The binding site on the target, a bacterial PpiC domain-containing protein, posed a problem of mixed chemistry. Built largely from loops, it set proline and tyrosine rings beside glutamine amides and exposed backbone, so a binder had to cover nonpolar surface while leaving polar groups with hydrogen-bond partners. None of the binders described here was made or assayed, and all structures and binding effects were predictions.

Target sequence: MTMKNEPDHIQVQHILIAFSGSLPGQPVKRNQEQARALAYDLLKQAQEGADFDALVRNYTDDQAPGIYGMSNLGVSPARGEYPRNQMVAAFGDTGFPLEVGQVGIADYDPRTSPYGWHIVKRLK

Starting minibinder, 92 residues: SEEEIKKLLNEMAEFIIEVAEKIKDEEEKKVVKEKLKGKEVVFMHILIALKGVMKKLGLEKDYKKLHEELHEGVDLKEFLEEAKKKIEEKLQ

Folding the sequences together gives this model.
Amino acid sequence: MTMKNEPDHIQVQHILIAFSGSLPGQPVKRNQEQARALAYDLLKQAQEGADFDALVRNYTDDQAPGIYGMSNLGVSPARGEYPRNQMVAAFGDTGFPLEVGQVGIADYDPRTSPYGWHIVKRLK
Amino acid sequence: SEEEIKKLLNEMAEFIIEVAEKIKDEEEKKVVKEKLKGKEVVFMHILIALKGVMKKLGLEKDYKKLHEELHEGVDLKEFLEEAKKKIEEKLQ
Repeated sequence: MTMKNEPDHIQVQHILIAFSGSLPGQPVKRNQEQARALAYDLLKQAQEGADFDALVRNYTDDQAPGIYGMSNLGVSPARGEYPRNQMVAAFGDTGFPLEVGQVGIADYDPRTSPYGWHIVKRLK
Repeated sequence: SEEEIKKLLNEMAEFIIEVAEKIKDEEEKKVVKEKLKGKEVVFMHILIALKGVMKKLGLEKDYKKLHEELHEGVDLKEFLEEAKKKIEEKLQ
């Protein structure tokens, strides 16, 4: 079931800003406070028009280019898309309300965004 | 089906935890267990944990190739089976 006024399908690009102990396999040194500060600085830069692809390449603790197609709840996934309910909740909750070209942020939360902060840009 | 996907992800989580137990890195073991054990697991959790253990096993390039194939439309089950195969070959 899609949320009111949300699209059935989106494509987003994201930057993950993790912190010490939040990611398997990667010894990130920043603590939570430092991660939040960096994430909000990057959000500001992105909203002011910085090249988002470059920000992803330079900062993401995930994998560049960080582009993901998602299908909304109750919608059959197109080829290469992930169902919204198979991503962390904060990812879809940030991405689906965005307009194309808008940038938002998902705050760290142990349940809904357990790896850190995500700066999310809606591409399509 | 949703139930088949949930079962597959839980089985994969158990496999990844078992692999982490074989890696001589106590922090990696701890983080993998924290994120996967006793949790309702979605695909993103598996993807992130798989990247972590494959990196520790020297399989980062293999992971990147598989991840690219997933974005090109390879289905979830095939992705997970191939990743498991690469890990098992490395641990032999």

In the starting model, binder helix 2 lay against the target loop around Pro24 and reached target Tyr115. The start of helix 3 paired with the backbone of target Gln86, and helix 4 met target Gln63, Tyr68, Arg79 and Tyr82. Each trial made two substitutions in the best binder so far, called the parent, and these were carried forward only where stated.

## Trial 1

Valine 31 to tyrosine (helix 2) with histidine 45 to valine (helix 3) greatly reduced predicted binding. Val31 had rested on target Leu23 and Pro24, and His45 on target Tyr115. The variant could not be placed reliably on the target, so crowding by the tyrosine remained a conjecture.

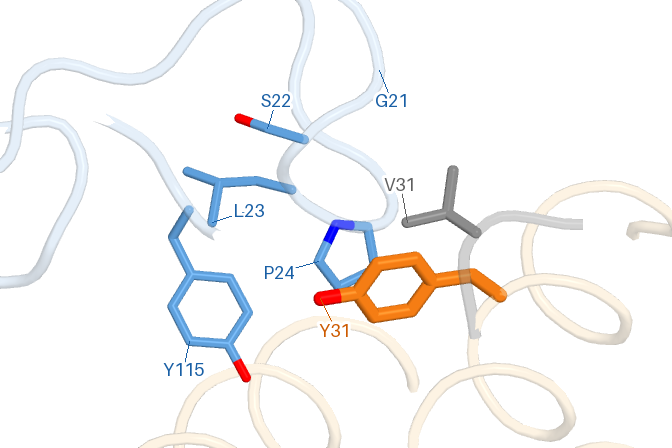
Valine 31 to tyrosine, with the old side chain gray, the new one orange, and target residues including Leu23 and Pro24 blue. Throughout, dashed lines are the polar contacts of just the one model drawn; the description keeps to bonds found in a majority of the models.

## Trial 2

With lysine 56 to asparagine (helix 3) and histidine 67 to phenylalanine (helix 4), predicted affinity rose sharply, and this design became the parent. Phe67 exchanged histidine's hydrogen bond to target Gln63 for packing against target Gln63 and Tyr68, which plausibly suited a nonpolar ring of this size. Asn56 let go of target Gly25, whose backbone bonded to binder Lys55 instead. Either substitution could have supplied the gain.

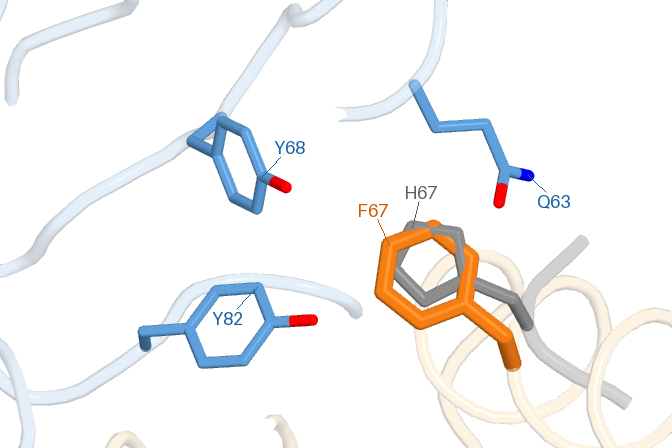
Histidine 67 to phenylalanine, with target Gln63, Tyr68 and Tyr82.

## Trial 3

Lysine 24 to tyrosine (a binder loop) and lysine 64 to glutamate (helix 4) were predicted to diminish binding. Neither lysine had engaged the target consistently. Tyr24 reached target Gly25 and Glu64 grazed target Gln63, but binder Glu28 lost its hold on target Pro24 and Gly25, perhaps displaced by the tyrosine.

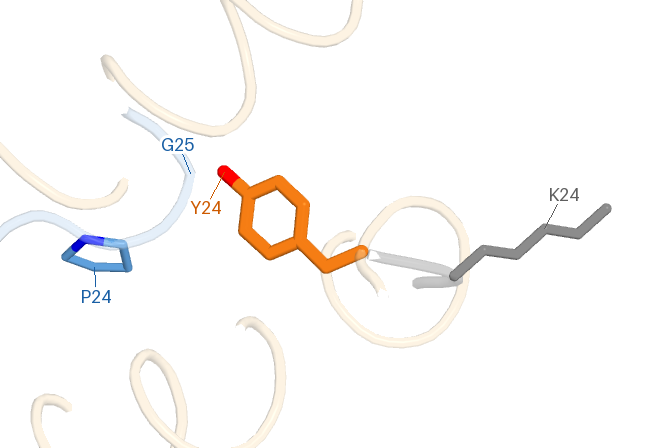
Lysine 24 to tyrosine, beside target Pro24 and Gly25.

## Trial 4

After valine 31 to glutamine and histidine 45 to phenylalanine, predicted affinity fell steeply. Gln31 lost valine's contact with target Leu23, while Phe45 extended from target Tyr115 to Val88 and Pro114. Binder Met44 lost its backbone pairing with target Gln86 as binder Phe43 gained one, suggesting that the start of helix 3 had shifted.

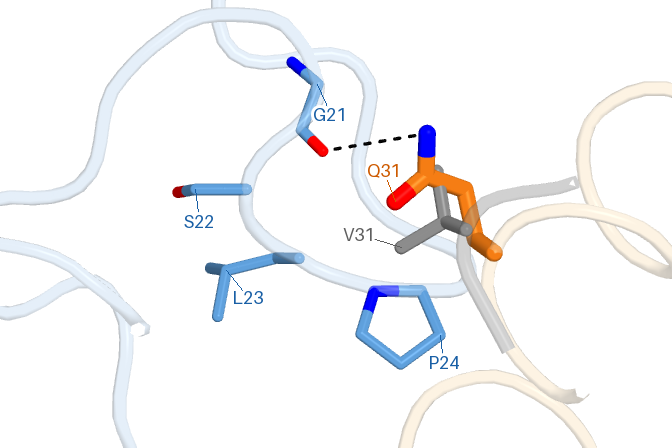
Valine 31 to glutamine, with target Gly21 through Pro24.

## Trial 5

Leucine 47 to tryptophan (helix 3) and histidine 71 to leucine (helix 4) made the design much less likely to bind, by the model. Both original residues had touched target Tyr82, and His71 had also hydrogen-bonded to it and lain against target Tyr68. The binder moved, leaving Trp47 without a stable partner and Leu71 only brushing target Ile67. Releasing the two tyrosines was probably costly.

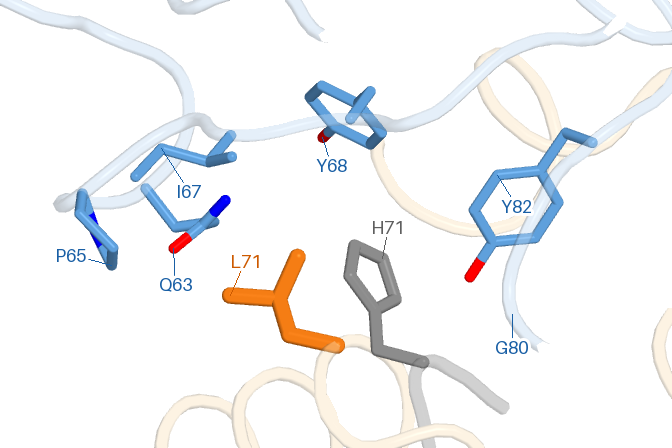
Histidine 71 to leucine, near target Ile67, Tyr68 and Tyr82.

## Trial 6

Lysine 39 to tyrosine (a loop) with alanine 49 to methionine (helix 3) strongly reduced predicted binding. Both positions had been marginal to the interface. Tyr39 now bonded to the backbone of target Pro110, and Met49 met target Pro24 and Tyr115. However, binder Val31, Lys35 and Lys55 each lost a contact along the target's Pro24 loop, so the added bulk may have disturbed an existing fit.

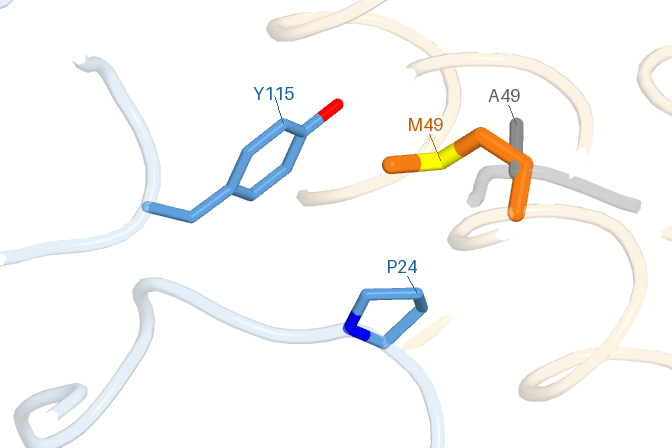
Alanine 49 to methionine, with target Pro24 and Tyr115.

## Trial 7

With lysine 35 to glutamate (helix 2) and phenylalanine 43 to serine (helix 3), predicted affinity fell far below the parent's. Lys35 had touched target Ser22, Pro24 and Tyr115 and bonded to the backbone of target Pro114; Glu35 engaged only Tyr115. Ser43 added a hydrogen bond to target Gln86 but gave up the ring's packing against target Tyr82.

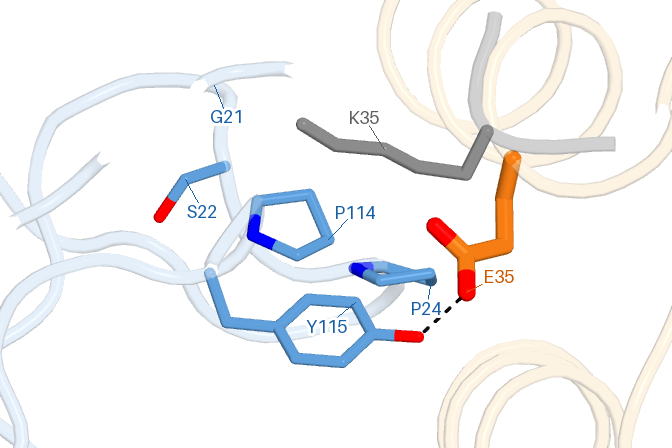
Lysine 35 to glutamate, with target Ser22, Pro114 and Tyr115.

## Trial 8

Lysine 35 to glutamate, now with phenylalanine 43 to tyrosine, was predicted to diminish binding greatly. Glu35 again held only target Tyr115, and Tyr43 lost target Tyr82 despite being aromatic. Glutamate cannot donate a hydrogen bond to a backbone carbonyl as lysine can, making it a plausible shared cause, although neither trial isolated it.

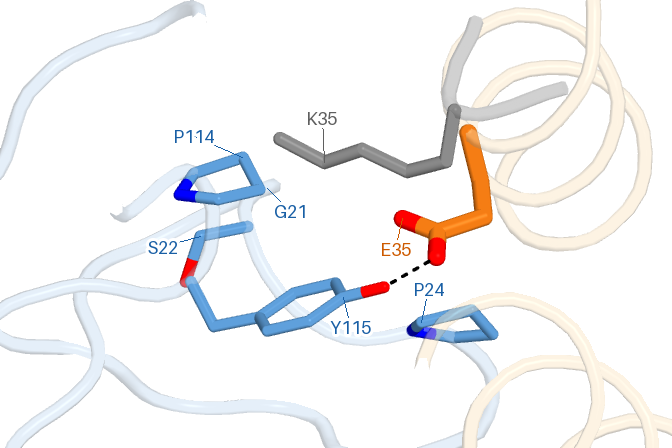
Lysine 35 to glutamate, beside target Pro24, Pro114 and Tyr115.

## Trial 9

Isoleucine 48 to leucine (helix 3) and glutamate 72 to isoleucine (helix 4) sharply lowered predicted affinity. Leu48 kept target Tyr115 but traded Pro24 for Leu23. Ile72 lost the backbone hydrogen bond to target Arg79 and removed a negative charge near that cation.

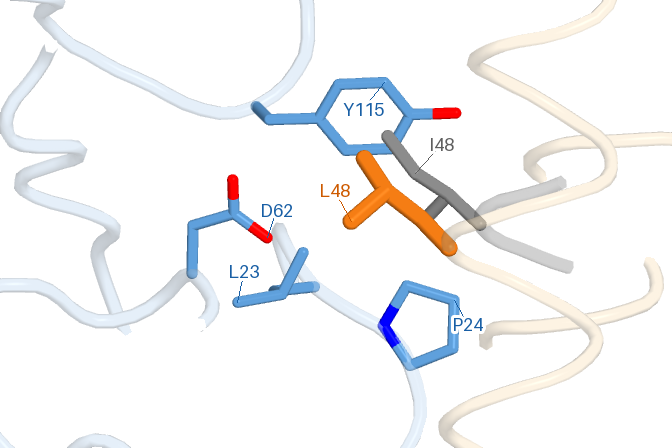
Isoleucine 48 to leucine, with target Leu23, Pro24 and Tyr115.

## Trial 10

When isoleucine 48 to leucine was paired with lysine 64 to glycine, predicted binding was much reduced. Leu48 again left target Pro24, and binder Lys55 detached from target Gly25. The repetition suggested that isoleucine's branching fitted this loop better, though Gly64, which made no lasting contact, may have destabilized helix 4.

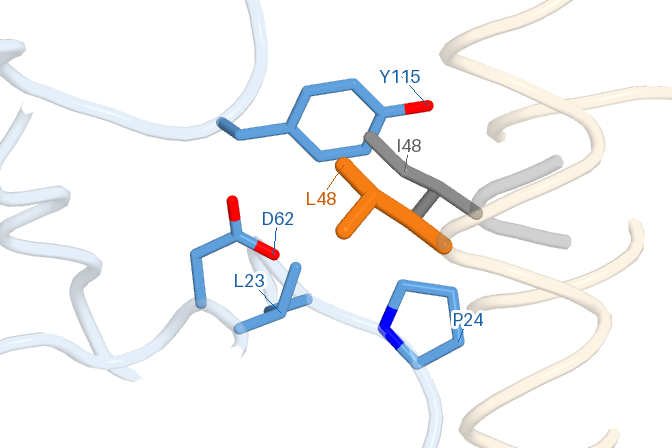
Isoleucine 48 to leucine, near target Pro24, Asp62 and Tyr115.

## Trial 11

Valine 31 to glutamate and lysine 55 to serine (helix 3) produced a large fall in predicted affinity. Glu31 lost target Leu23 and brought a charge to a nonpolar patch. Ser55 was apparently too short to keep lysine's hydrogen bond to the backbone of target Gly25.

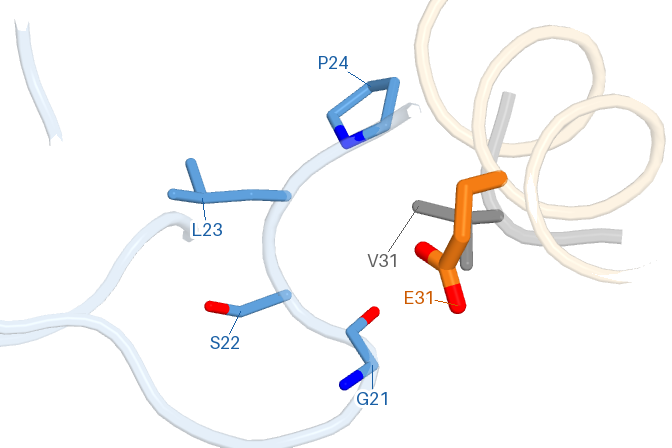
Valine 31 to glutamate, with target Gly21 through Pro24.

## Trial 12

Isoleucine 48 to methionine with phenylalanine 67 to tryptophan left the design less likely to bind, by the model. Trp67 added contact with target Pro65 and a hydrogen bond to target Tyr68. Met48, however, swapped target Pro24 for Asp62, and bonds to target Gly25 and Arg79 disappeared, losses that may have outweighed those gains.

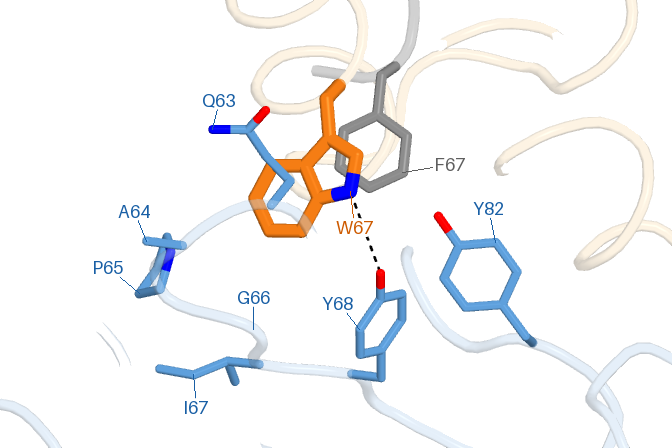
Phenylalanine 67 to tryptophan, with target Gln63, Pro65 and Tyr68.

## Trial 13

Valine 42 to proline and methionine 44 to glutamine, where a loop entered helix 3, greatly reduced predicted binding. Both kept their local contacts across target Gln86 to Val88, and Gln44 added a hydrogen bond to the Val88 backbone. These contacts did not explain the result, though more distant ones with target Gly21, Ser22 and Gly25 were lost.

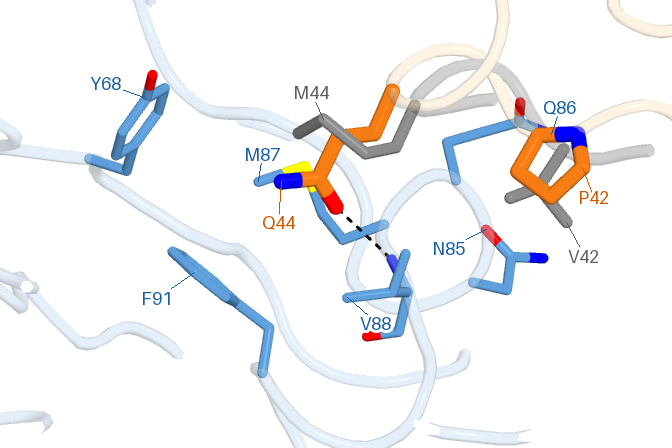
Methionine 44 to glutamine and valine 42 to proline, with target Gln86, Met87 and Val88.

## Trial 14

Following methionine 44 to asparagine and glycine 52 to threonine (helix 3), predicted affinity dropped steeply. Asn44 bonded to the backbone of target Val88 but lost the backbone pairing with target Gln86. Thr52 packed against and bonded to target Pro24, which glycine had only skimmed. Its bulk may have pushed that loop away, since binder Glu28, Val31 and Lys35 each lost a contact there.

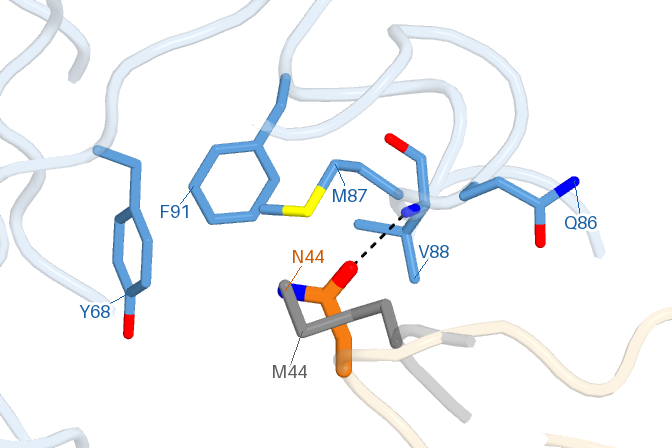
Methionine 44 to asparagine, near target Gln86, Met87 and Val88.

## Trial 15

Lysine 35 to alanine and valine 42 to lysine were predicted to diminish binding. Lys42 kept target Gln86 and added a bond to the backbone of target Met87. Ala35 still met target Pro24 and Tyr115 but not Ser22 or Pro114, again suggesting that lysine's reach and amino group mattered at position 35.

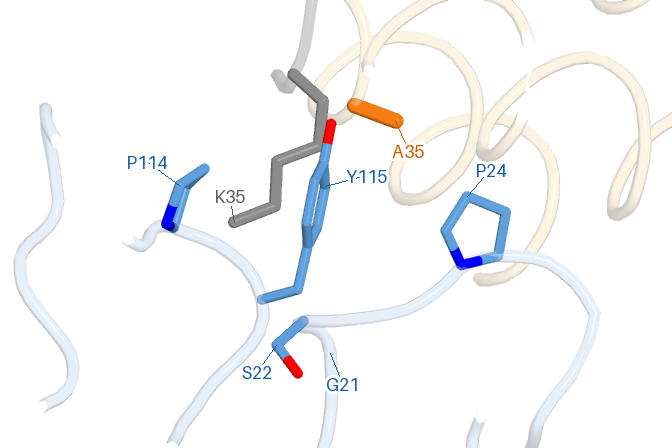
Lysine 35 to alanine, with target Ser22, Pro24, Pro114 and Tyr115.

## Trial 16

Valine 41 to isoleucine (a loop) and methionine 44 to glutamine were predicted to boost binding, and both entered the parent. Position 41 stayed clear of the target. Gln44 kept methionine's contacts and bonded to the backbone of target Val88, while binder Phe43 paired with the backbone of target Gln86 and binder Lys51 formed a salt bridge with target Asp62. Gln44 had made the same contacts in trial 13, so the contrast implied harm from Pro42, indirect help from Ile41, or both.

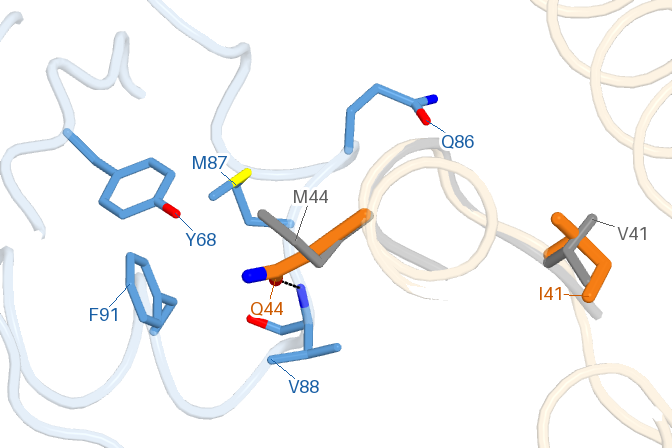
Methionine 44 to glutamine and valine 41 to isoleucine, with target Gln86, Met87 and Val88.

## Trial 17

With valine 31 to glutamine and isoleucine 48 to phenylalanine, predicted affinity fell sharply. Gln31 bonded to the backbone of target Gly25 but again lost target Leu23. Phe48 left target Pro24 and reached Leu16, Leu23 and Asp62. Binder Phe43 lost contacts with target Gln86, as though the larger ring had tilted helix 3.

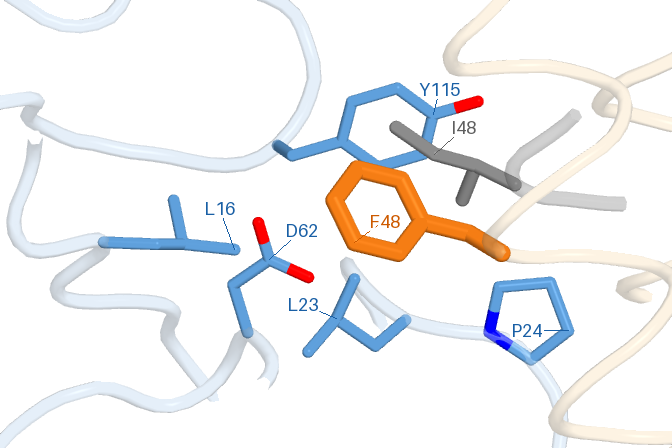
Isoleucine 48 to phenylalanine, among target Leu16, Leu23, Pro24, Asp62 and Tyr115.

## Trial 18

Histidine 45 to arginine and lysine 55 to glutamate made binding far less likely, by the model. Arg45 only grazed target Tyr115, on which histidine had rested, and Glu55 bonded to the backbone of target Gln26 instead of Gly25. The salt bridge between binder Lys51 and target Asp62 also disappeared.

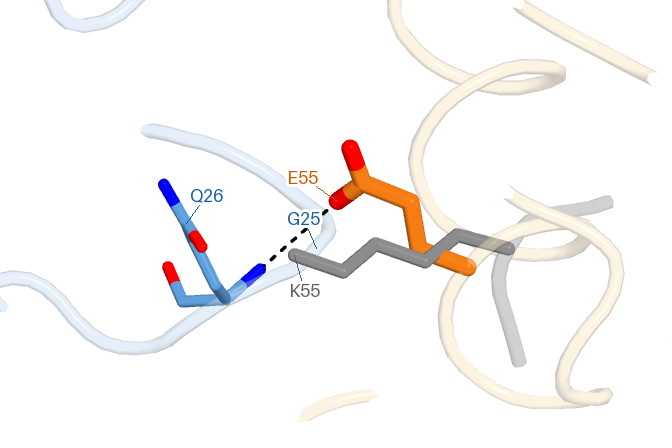
Lysine 55 to glutamate, beside target Gly25 and Gln26.

## Final design and preferences of the site

The best design came from trial 16, and its predicted binding was greatly improved over the start, with a confidently modelled interface. It carried valine 41 to isoleucine, methionine 44 to glutamine, lysine 56 to asparagine and histidine 67 to phenylalanine.

Final sequence: SEEEIKKLLNEMAEFIIEVAEKIKDEEEKKVVKEKLKGKEIVFQHILIALKGVMKNLGLEKDYKKLFEELHEGVDLKEFLEEAKKKIEEKLQ

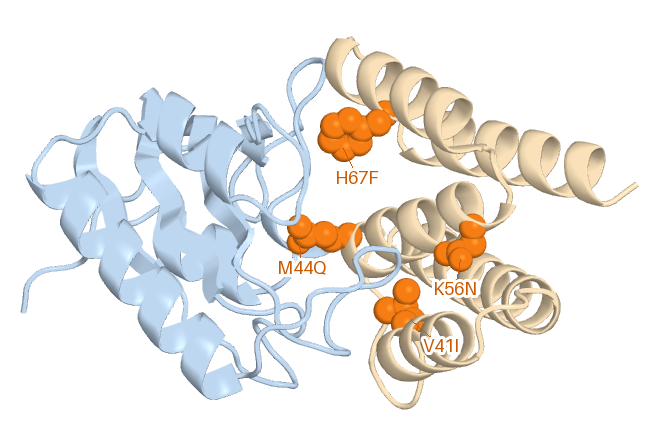
The final complex, with the target pale blue, the binder pale orange, and side chains differing from the start as orange spheres.

Because substitutions came in pairs, preferences at single positions remained inferences. Around the target's Pro24 loop and Tyr115, the predictions favored compact, β-branched nonpolar residues at binder positions 31 and 48, histidine at 45, and lysines at 35 and 55 that could reach backbone carbonyls. At target Gln86 to Val88, they favored backbone pairing through binder positions 43 and 44, with glutamine at 44 able both to pack and to hydrogen-bond. Target Tyr68 and Tyr82 were best served by binder Phe43, Leu47, Phe67 and Leu70, together with the hydrogen-bonding ring of His71.

The predictions disfavored designs with larger or polar residues at binder position 31, acids at 35 or 55, proline at 42, a reshaped side chain at 48, or added bulk at 49 or 52. New contacts generally did not compensate for loosening the hold on the target's Pro24 loop.